# Reshaping a minibinder against a DUF695 protein

The surface this binder covers, on a DUF695 domain-containing protein from Bacillaceae, includes two exposed strand edges and a helical face bearing Met149, Phe156 and Ile157. The 89-residue binder pairs a strand with each edge and lays its third helix against that face. All structures and outcomes here are computed, and none comes from an experiment.

Target: MPIKRLFQKKDQAALFWQWFKEVQQDYYQLSEENYEPLFNQLEKKLRKVHKDLAFEFSADLINGKREFIISADGVEELFPVVRELVDQAPSLNGFDIIAFRQPSEEGCHISIDGLTLTDEDVYFDYLYDPEAELVDLRFFIKGFDAENMAYDQAVFIMMDTVLGEYDAATKVGSIEMRKLHEKEGLYSISELRKQVIR

Starting binder: MRIRDFGSLELLRRQLEEFKRLLKENGVDVDMDIGDDGSLDISKETYRKIKEFFKEKRKENPDARILQKFFLRILAMVALFQGFKIIFR

This is the structural model for those sequences.
Amino acid sequence: MPIKRLFQKKDQAALFWQWFKEVQQDYYQLSEENYEPLFNQLEKKLRKVHKDLAFEFSADLINGKREFIISADGVEELFPVVRELVDQAPSLNGFDIIAFRQPSEEGCHISIDGLTLTDEDVYFDYLYDPEAELVDLRFFIKGFDAENMAYDQAVFIMMDTVLGEYDAATKVGSIEMRKLHEKEGLYSISELRKQVIR
Amino acid sequence: MRIRDFGSLELLRRQLEEFKRLLKENGVDVDMDIGDDGSLDISKETYRKIKEFFKEKRKENPDARILQKFFLRILAMVALFQGFKIIFR
């Protein structure tokens, strides 16, 4: 193990937060007119920490604070990088700085290429694999068409939204999709987190 | 509501190329690509070929389920990059 490298390492996370602290008011006052140039600059700075990181901001303030989420887009190998960056974040009165997209209990309405799905359209069952510590999921979707890729996209996004980024990446194994015929014996997608995370 | 920056086209392309590499290691060579606008270029035939592979491979190798989830994540990232709306009410 090269000890010399550890002593010469630049702290890119600290430099990122030093910069963000200087410019934070621009991101606190975020508006639709300024999204693109502000996001382009933040992306440039964030990529110095790691080029594959992503981010989100809440569109509204919540109790006077804007949520600032650092994300790895579900790439599990990057999760330690995200955690280390967020752990170094300063306390900023205008922001809640959060690692990973968080689970949501709010209903989903997803429109992709003319397909519209809501959480009332999707049900599931599961099988737990104790050796892998993963839950294999089968989704049952109203009007499912196996030839239409939009179903894959919409159901995965819905699952990721309900479970949150971290748990969707680390707790879910296989994902199957079927046409919904009967609801009996199935869970509504709003129960996904309860059944997967327990 | 969230406002997300999807300027990670480079990540999306790298993820797709890694997926294609893993498929090729498993004997499935597919033609698919991500355009400069983030659109996915894939034929219906290629899409069916990939899905049939996962249907058969899951029976033989449970670890193949991680590769299938990888594919679905790429498809979801494409939709999000293209700006399809997710509305929470």
């Amino acid at each position: 193990m090269p000890i010399k490298r550890l002593f010469q390492k630049k702290d890119q996370a600290a430099l990122f937060w030093q910069w963000f602290k200087e410019v934070q008011q621009d991101y606190y006052q975020l508006s639709e007119e300024n999204y693109e140039p502000l996001f382009n600059q933040l992306e440039k700075k964030l990529r110095k920490v790691h080029k594959d990181l992503a981010f989100e901001f809440s569109a509204d303030l919540i109790n006077g604070k804007r949520e600032f989420i650092i994300s790895a887009d579900g790439v599990e190998e990057l999760f330690p990088v995200v955690r280390e960056l967020v752990d170094q974040a300063p306390s900023l009165n205008g922001f809640d700085i959060i690692a990973f997209r968080q689970p949501s209990e709010e209903g989903c309405h997803i429109s992709i290429d003319g397909l519209t799905l809501t959480d009332e359209d999707v049900y599931f069952d599961y099988l737990y694999d104790p050796e892998a510590e993963l839950v294999d999921l089968r989704f049952f979707i109203k009007g499912f068409d196996a030839e239409n890729m939009a179903y894959d996209q919409a159901v995965f996004i819905m699952m990721d939204t309900v479970l949150g980024e971290y748990d969707a990446a680390t707790k879910v194994g296989s994902i199957e999709m079927r046409k919904l015929h009967e609801k009996e014996g199935l869970y509504s997608i709003s129960e996904l987190r309860k059944q997967v995370i327990r | 509501m969230r406002i997300r920056d999807f300027g990670s086209l480079e990540l999306l392309r790298r993820q797709l190329e890694e997926f294609k590499r893993l498929l090729k290691e498993n004997g499935v060579d597919v033609d698919m690509d991500i355009g400069d606008d983030g659109s996915l270029d894939i034929s219906k035939e290629t899409y069916r070929k990939i899905k049939e592979f996962f249907k058969e491979k899951r029976k033989e190798n449970p670890d193949a389920r991680i590769l299938q989830k990888f594919f679905l994540r790429i498809l979801a990232m494409v939709a999000l990059f293209q700006g399809f709306k997710i509305i929470f009410r």

Each design mutates the working design, initially the starting binder, and replaces it only if predicted to bind better. Mutated residues are the binder's; their contact partners are the target's.

## Tyrosine in place of Arg4, arginine of Ser8, tyrosine of Gln15, asparagine of Phe84

Arg4 forms a salt bridge with Glu56, Phe84 rests on Ile112 and Asp113, and Ser8 and Gln15 only graze the target. This form is predicted to grip about as tightly. The bridge disappears, perhaps offset by Tyr15 settling against Asp73 and Val75.

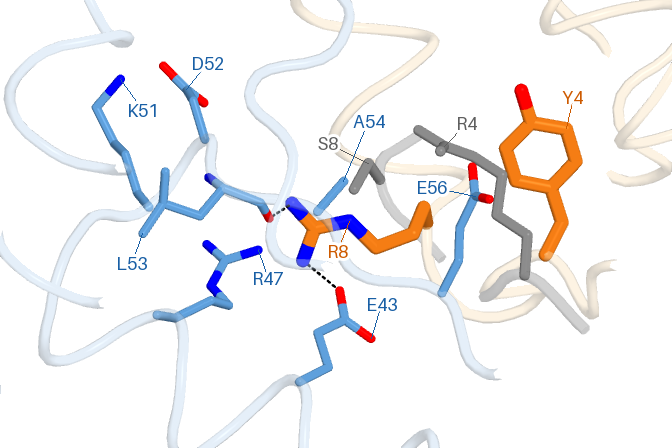
Tyrosine replaces Arg4 and arginine Ser8 near Glu43, Arg47 and Glu56, with old side chains gray, new ones orange and target residues blue. Each close-up shows one of several predicted models, with close polar atoms joined by dashes; some don't hold up in repeat predictions, and the text doesn't count them.

## Glutamate in place of Gly7, alanine of Leu75, proline of Ala76, isoleucine of Leu80

Gly7 skims Glu43. On the third helix, Leu75 contacts Met149 and Asp152, Ala76 contacts Phe156 and Ile157, and Leu80 meets Ile157. Predicted binding is greatly diminished. Those helical contacts vanish, and Glu7 brings like charge to Glu43. Proline, lacking an amide hydrogen, may also distort the helix.

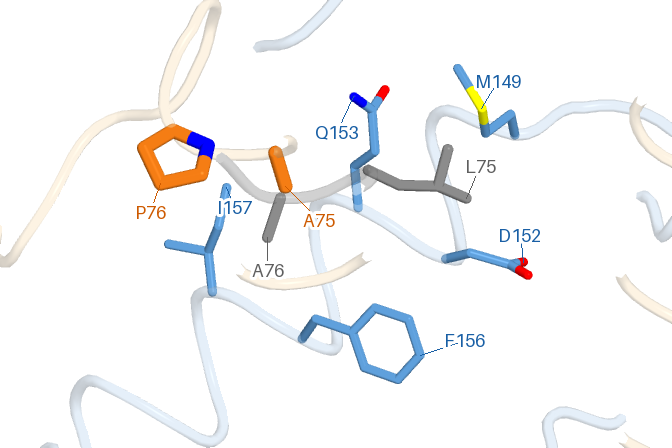
Alanine replaces Leu75 and proline Ala76 near Met149, Phe156 and Ile157.

## Aspartate in place of Glu10, glutamate of Ile42, isoleucine of Tyr47, tyrosine of Phe84

Glu10 pairs with the target's Arg47, Ile42 and Tyr47 touch Met149, and Phe84 touches Ile112. Tyr47 also hydrogen-bonds to Asp152. Against the working design, predicted binding is inferior. Asp10 seems too short for the salt bridge, Ile47 cannot make the hydrogen bond, and Glu42 scarcely reaches Met149.

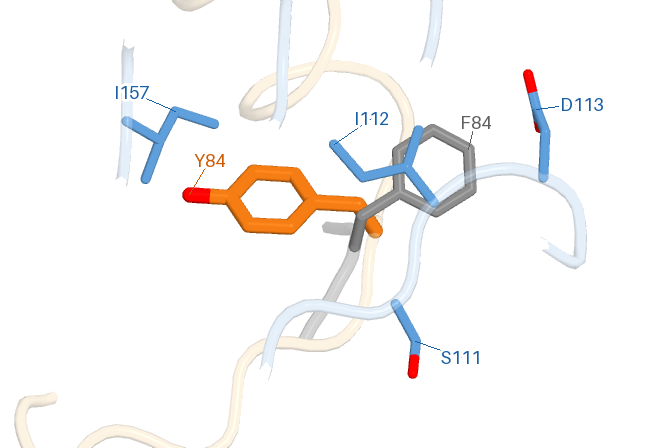
Tyrosine replaces Phe84 near Ile112 and Asp113.

## Phenylalanine in place of Ile3, proline of Lys59, glutamate of Arg89

Ile3, on the first strand, nestles against Tyr35, Phe39 and Ala59. Lys59 has no lasting contact, and Arg89 brushes Gly107. The modelled grip is much the same. Phe3 extends to Leu30, Ser31 and Glu32, and Glu89 gains a backbone bond to Gly107, without evident benefit.

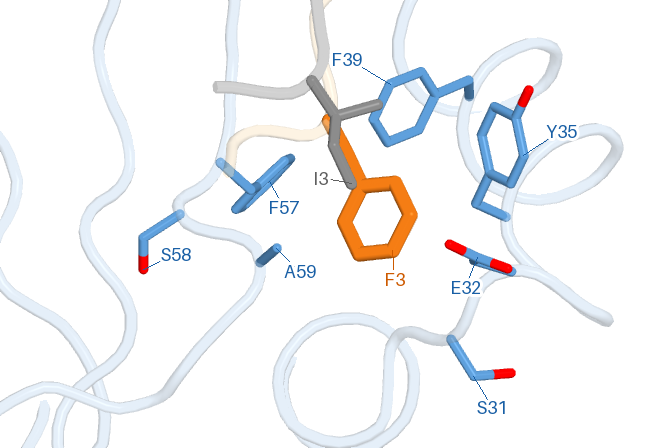
Phenylalanine replaces Ile3 near Glu32, Tyr35 and Phe39.

## Phenylalanine in place of Ile3, lysine of Arg65, threonine of Ile87, leucine of Phe88

Ile3 lies by Tyr35, and Arg65 bridges Asp129 and Asp136. On the last strand, Ile87 pairs with His109 and Phe88 touches Cys108 and Thr161. Predicted binding is essentially unaffected. Lys65 keeps the Asp136 bridge, Thr87 the backbone pairing and Leu88 both contacts, which may suffice.

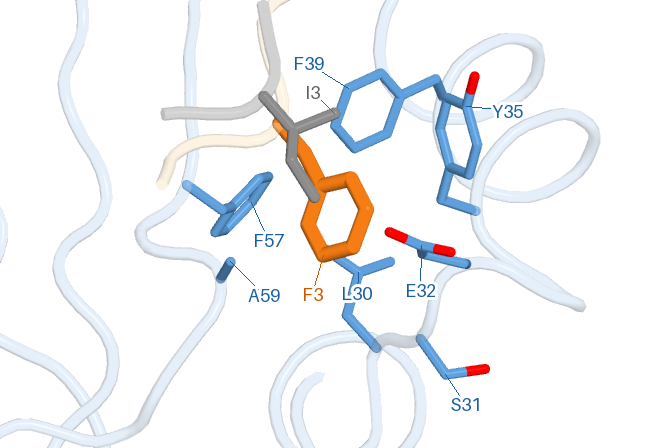
Phenylalanine replaces Ile3 near Leu30, Tyr35 and Phe39.

## Glutamate in place of Leu40, glutamine of Arg58, valine of Leu75

Leu40 and Leu75 share Met149, while Arg58 pairs with Glu176. Computed binding falls below that of the working design. Gln58 loses the salt bridge, and Val75 no longer reaches Asp152. Glu40 hydrogen-bonds to Gln153, but its charge beside Met149 and the shorter valine may both suit this greasy patch poorly.

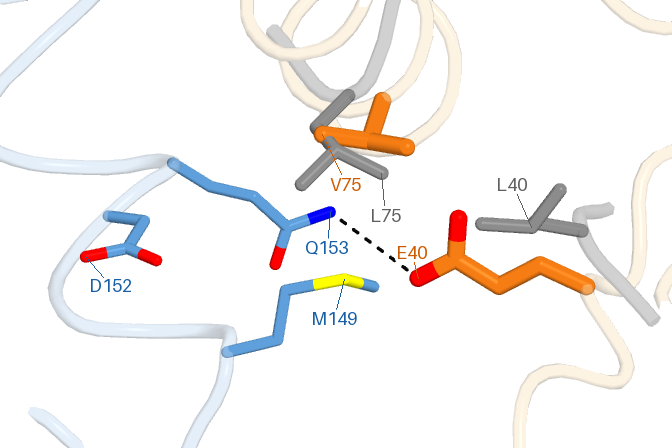
Valine replaces Leu75 and glutamate Leu40 near Met149 and Gln153.

## Glycine in place of Met1, glutamate of Ile3, asparagine of Phe88, glutamate of Arg89

Met1 touches Ala59, Ile3 Phe39, Phe88 Cys108, and Arg89, faintly, Gly107. This form is expected to hold about as tightly. The first three of those contacts go, but Gly1 and Glu3 retain backbone bonds to Ala59 and Phe57, and Glu89 adds one to Gly107. Strand pairing probably sustains these ends.

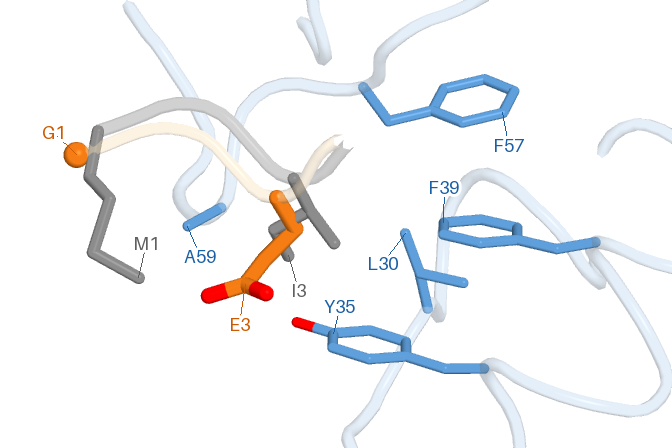
Glutamate replaces Ile3 and glycine Met1 near Tyr35, Phe57 and Ala59.

## Glutamine in place of Arg2 and Arg48, valine of Lys69 and Ala79

Arg2 pairs with Glu67 and Arg48 with Glu147. Lys69 bonds to the backbone of Ala168, Ala169 and Val172, while Ala79 touches Gln153. Predicted binding hardly changes. The salt bridges and lysine's bonds are lost, but Gln2 bonds to Glu56 and Val79 reaches Ile112 and Ile157, possibly compensating.

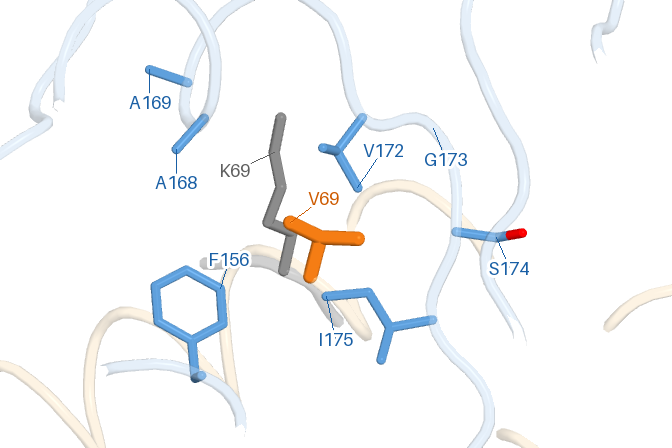
Valine replaces Lys69 near Ala168, Val172 and Ile175.

## Valine in place of Ile42, lysine of Arg58, arginine of Ile86, methionine of Phe88

Ile42 meets Met149, Arg58 Glu176, Ile86 Ile110 and Ile157, and Phe88 Cys108. Beside the working design, modelled binding is indistinguishable. Lys58 and Arg86 lose contact, and Met88 moves to Tyr35 and Glu36, suggesting a displaced last strand. The contacts do not explain why this costs so little.

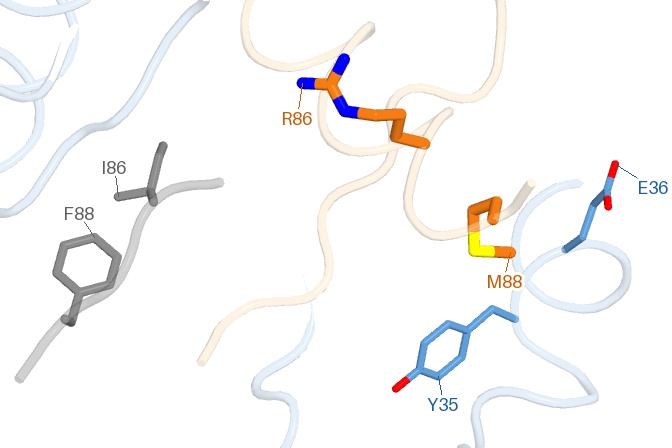
Methionine replaces Phe88 and arginine Ile86, with Tyr35 and Glu36 drawn and the old binder overlaid on the new pose.

## Asparagine in place of Arg2, leucine of Arg4, glycine of Leu11, histidine of Leu75

Arg2 and Arg4 pair with Glu67 and Glu56, Leu11 rests on Asp52, and Leu75 on Met149. The predicted grip is far weaker. Both salt bridges go, although each was lost harmlessly before. Suspicion therefore falls on Gly11, which nearly leaves Asp52 and may loosen the first helix, and on polar His75 beside Met149.

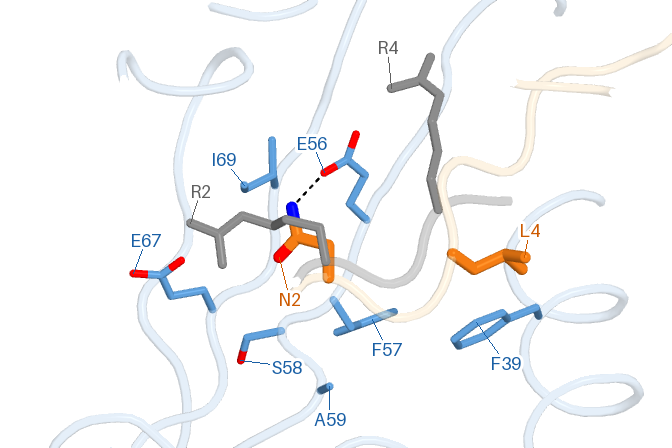
Asparagine replaces Arg2 and leucine Arg4 near Phe39, Glu56 and Glu67.

## Methionine in place of Gly7, alanine of Phe84, glutamate of Lys85

Gly7 lies near Glu43, Phe84 covers Ile112 and Asp113, and Lys85 pairs with Ser111 through its backbone. Predicted binding is enhanced, and this becomes the working design. Met7 grazes Asp73, Ala84 keeps Ile112, and Glu85 keeps the pairing. The binder's Ala79 now reaches Ile112 too, perhaps given room by the smaller residue at 84, though no mutation can be singled out.

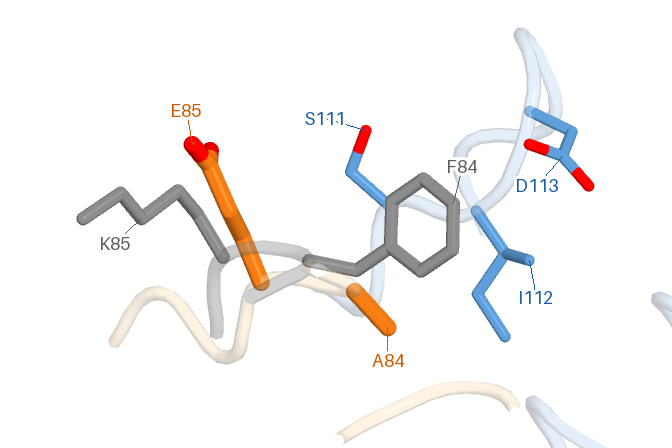
Alanine replaces Phe84 and glutamate Lys85 near Ser111 and Ile112.

## Tryptophan in place of Ile3, asparagine of Arg58, isoleucine of Gln68, tyrosine of Ala79

Ile3 contacts Leu30, Tyr35 and Phe39, Arg58 pairs with Glu176, Gln68 bonds to the Ile175 backbone, and Ala79 touches Ile112 and Gln153. Compared with the new working design, predicted binding is inferior. Trp3 loses Leu30 and Tyr35, possibly through excess bulk, and the Glu176 and Ile175 bonds disappear. Tyr79's new bond to Ser111 apparently cannot compensate.

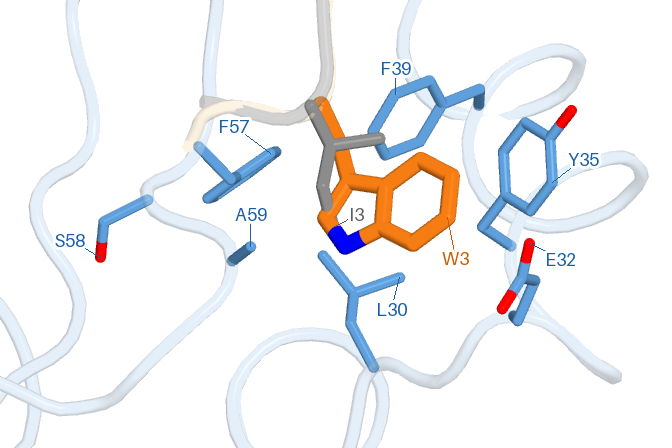
Tryptophan replaces Ile3 near Leu30, Tyr35 and Phe39.

## Tyrosine in place of Arg2 and Phe88, phenylalanine of Ile3, alanine of Arg58

Arg2 bridges Glu56 and Glu67, Ile3 sits against Tyr35 and Phe39, Arg58 pairs with Glu176, and Phe88 touches Cys108 and Thr161. This form is predicted to grip more tightly and becomes the working design. Tyr2 lies across Glu56, Phe57, Ser58 and Ile69 while hydrogen-bonding to Glu67. Phe3 adds Ser31 and Glu32, Tyr88 reaches Ser104, and Ala58 gives up Glu176. Phe3 brought no gain in earlier combinations, so Tyr2, alone or with it, is a plausible contributor.

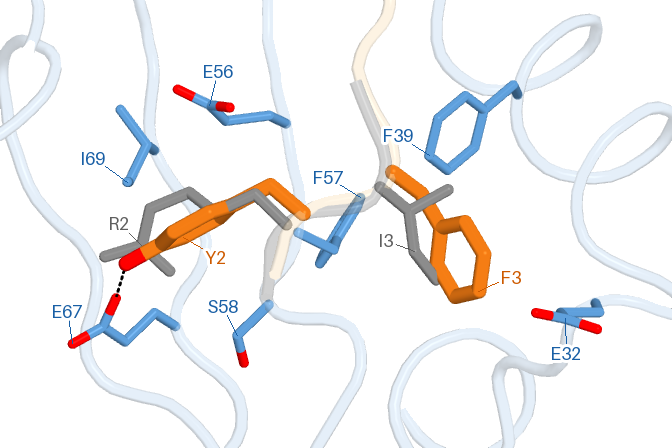
Phenylalanine replaces Ile3 and tyrosine Arg2 near Phe39, Glu56 and Glu67.

## Proline in place of Lys44, glutamate of Lys55, leucine of Tyr88

Neither lysine, both on the second helix, holds the target; Tyr88 touches Ser104 and Thr161. Computed binding is largely unaffected. Pro44 and Glu55 remain out of contact, and Leu88 trades Thr161 for Glu106 and Cys108, again suggesting a tolerant position.

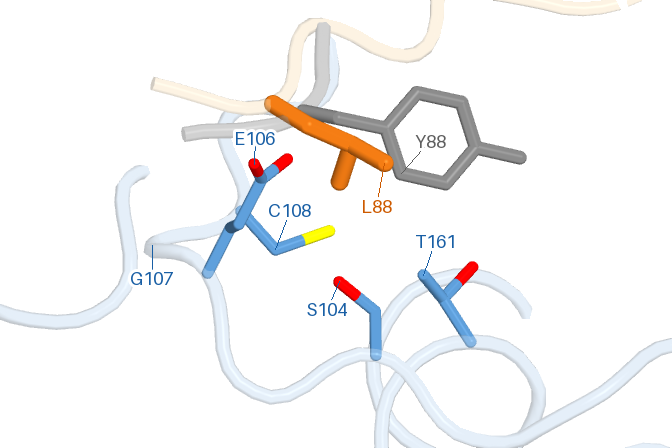
Leucine replaces Tyr88 near Ser104, Cys108 and Thr161.

## Alanine in place of Arg4, aspartate of Glu10, arginine of Leu75, valine of Ala76

Arg4 bridges Glu56 and Asp73, Glu10 pairs with Arg47, Leu75 touches Met149, and Ala76 faces Phe156 and Ile157. Predicted binding is far inferior to the working design's. Ala4 and Asp10 lose their bridges, while Arg75 abandons Met149 for a salt bridge with Asp152. Val76 keeps its partners, but its branching may crowd the helix, since the binder's Leu80 loses Ile157.

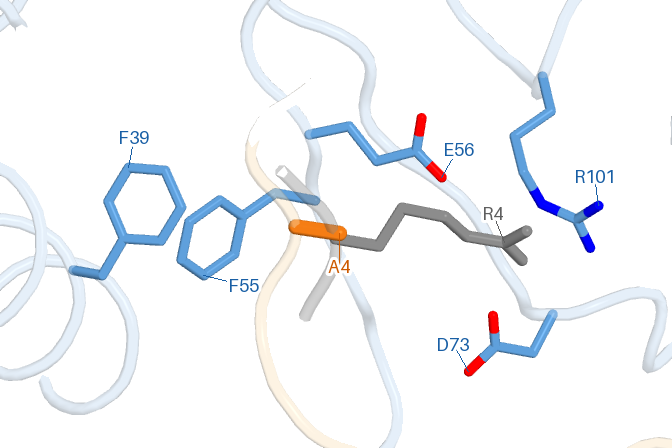
Alanine replaces Arg4 near Glu56, Asp73 and Arg101.

## Valine in place of Tyr2, isoleucine of Asp5, arginine of Leu11, tryptophan of Glu85

Tyr2 spans Glu56 to Ser58, Asp5 and Glu85 make backbone bonds to Phe55 and Ser111, and Leu11 touches Asp52. The modelled grip is weaker. Val2 now pairs with Ala59 and Ile5 loses Phe55, suggesting that the first strand has slipped. New contacts from Arg11 to Asp73 and from Trp85 to Ser111 apparently fall short.

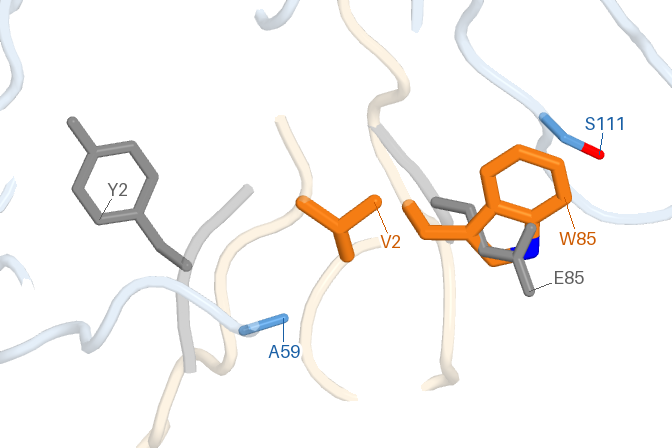
Valine replaces Tyr2 and tryptophan Glu85 near Ala59 and Ser111, with the old binder overlaid on the new pose.

## Tyrosine in place of Arg48, glutamate of Arg65, tryptophan of Glu85

Arg48 pairs with Glu147, Arg65 with Asp129 and Asp136, and Glu85 with the Ser111 backbone. Predicted binding is diminished. Tyr48 hydrogen-bonds to Glu147 and Trp85 keeps the pairing, but Glu65 confronts Asp136 with like charge. Repulsion is a likely cause, consistent with lysine being tolerated there.

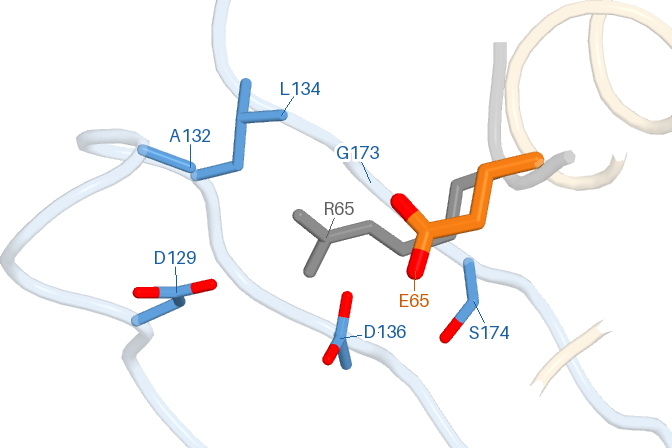
Glutamate replaces Arg65 near Asp129 and Asp136.

## What the target asks of a binder

The best predicted design carries Tyr2, Phe3, Met7, Ala58, Ala84, Glu85 and Tyr88, and its interface is modelled with confidence.

Final binder: MYFRDFMSLELLRRQLEEFKRLLKENGVDVDMDIGDDGSLDISKETYRKIKEFFKEKAKENPDARILQKFFLRILAMVALFQGAEIIYR

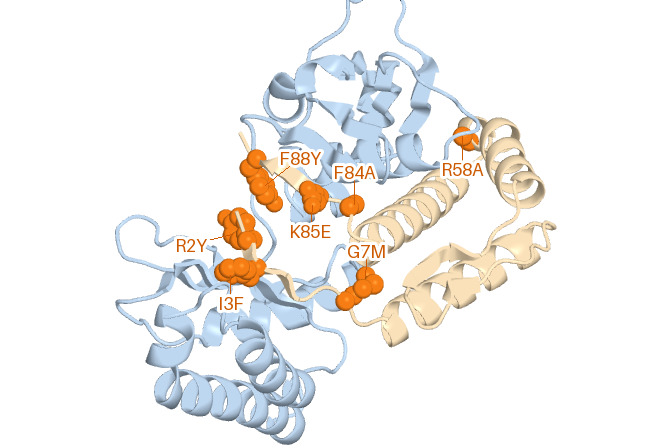
The final complex shows the target in pale blue, the binder in pale orange and the mutated side chains as orange spheres.

Because mutations came in groups, each preference is an inference. The predictions favor a third helix with Leu75 against the target's Met149 and a small Ala76 against Phe156 and Ile157. Every design altering Leu75 fares worse, and proline or valine at 76 appears only in large predicted losses.

They also favor a first strand kept in register with the target's Phe55 to Ala59, with Tyr2 and Phe3 spreading over the neighboring surface, though tryptophan at 3 may be too large. Binder position 65 suits a positive charge facing Asp129 and Asp136, and position 10 a glutamate long enough to reach Arg47. Leu11 is best kept against Asp52. By the other strand edge, Ala84 and Glu85 are favored, while position 88 accepts varied side chains. The changes to avoid are those that disturb the third helix's packing, shift the first strand or turn acid toward the target's aspartate pair.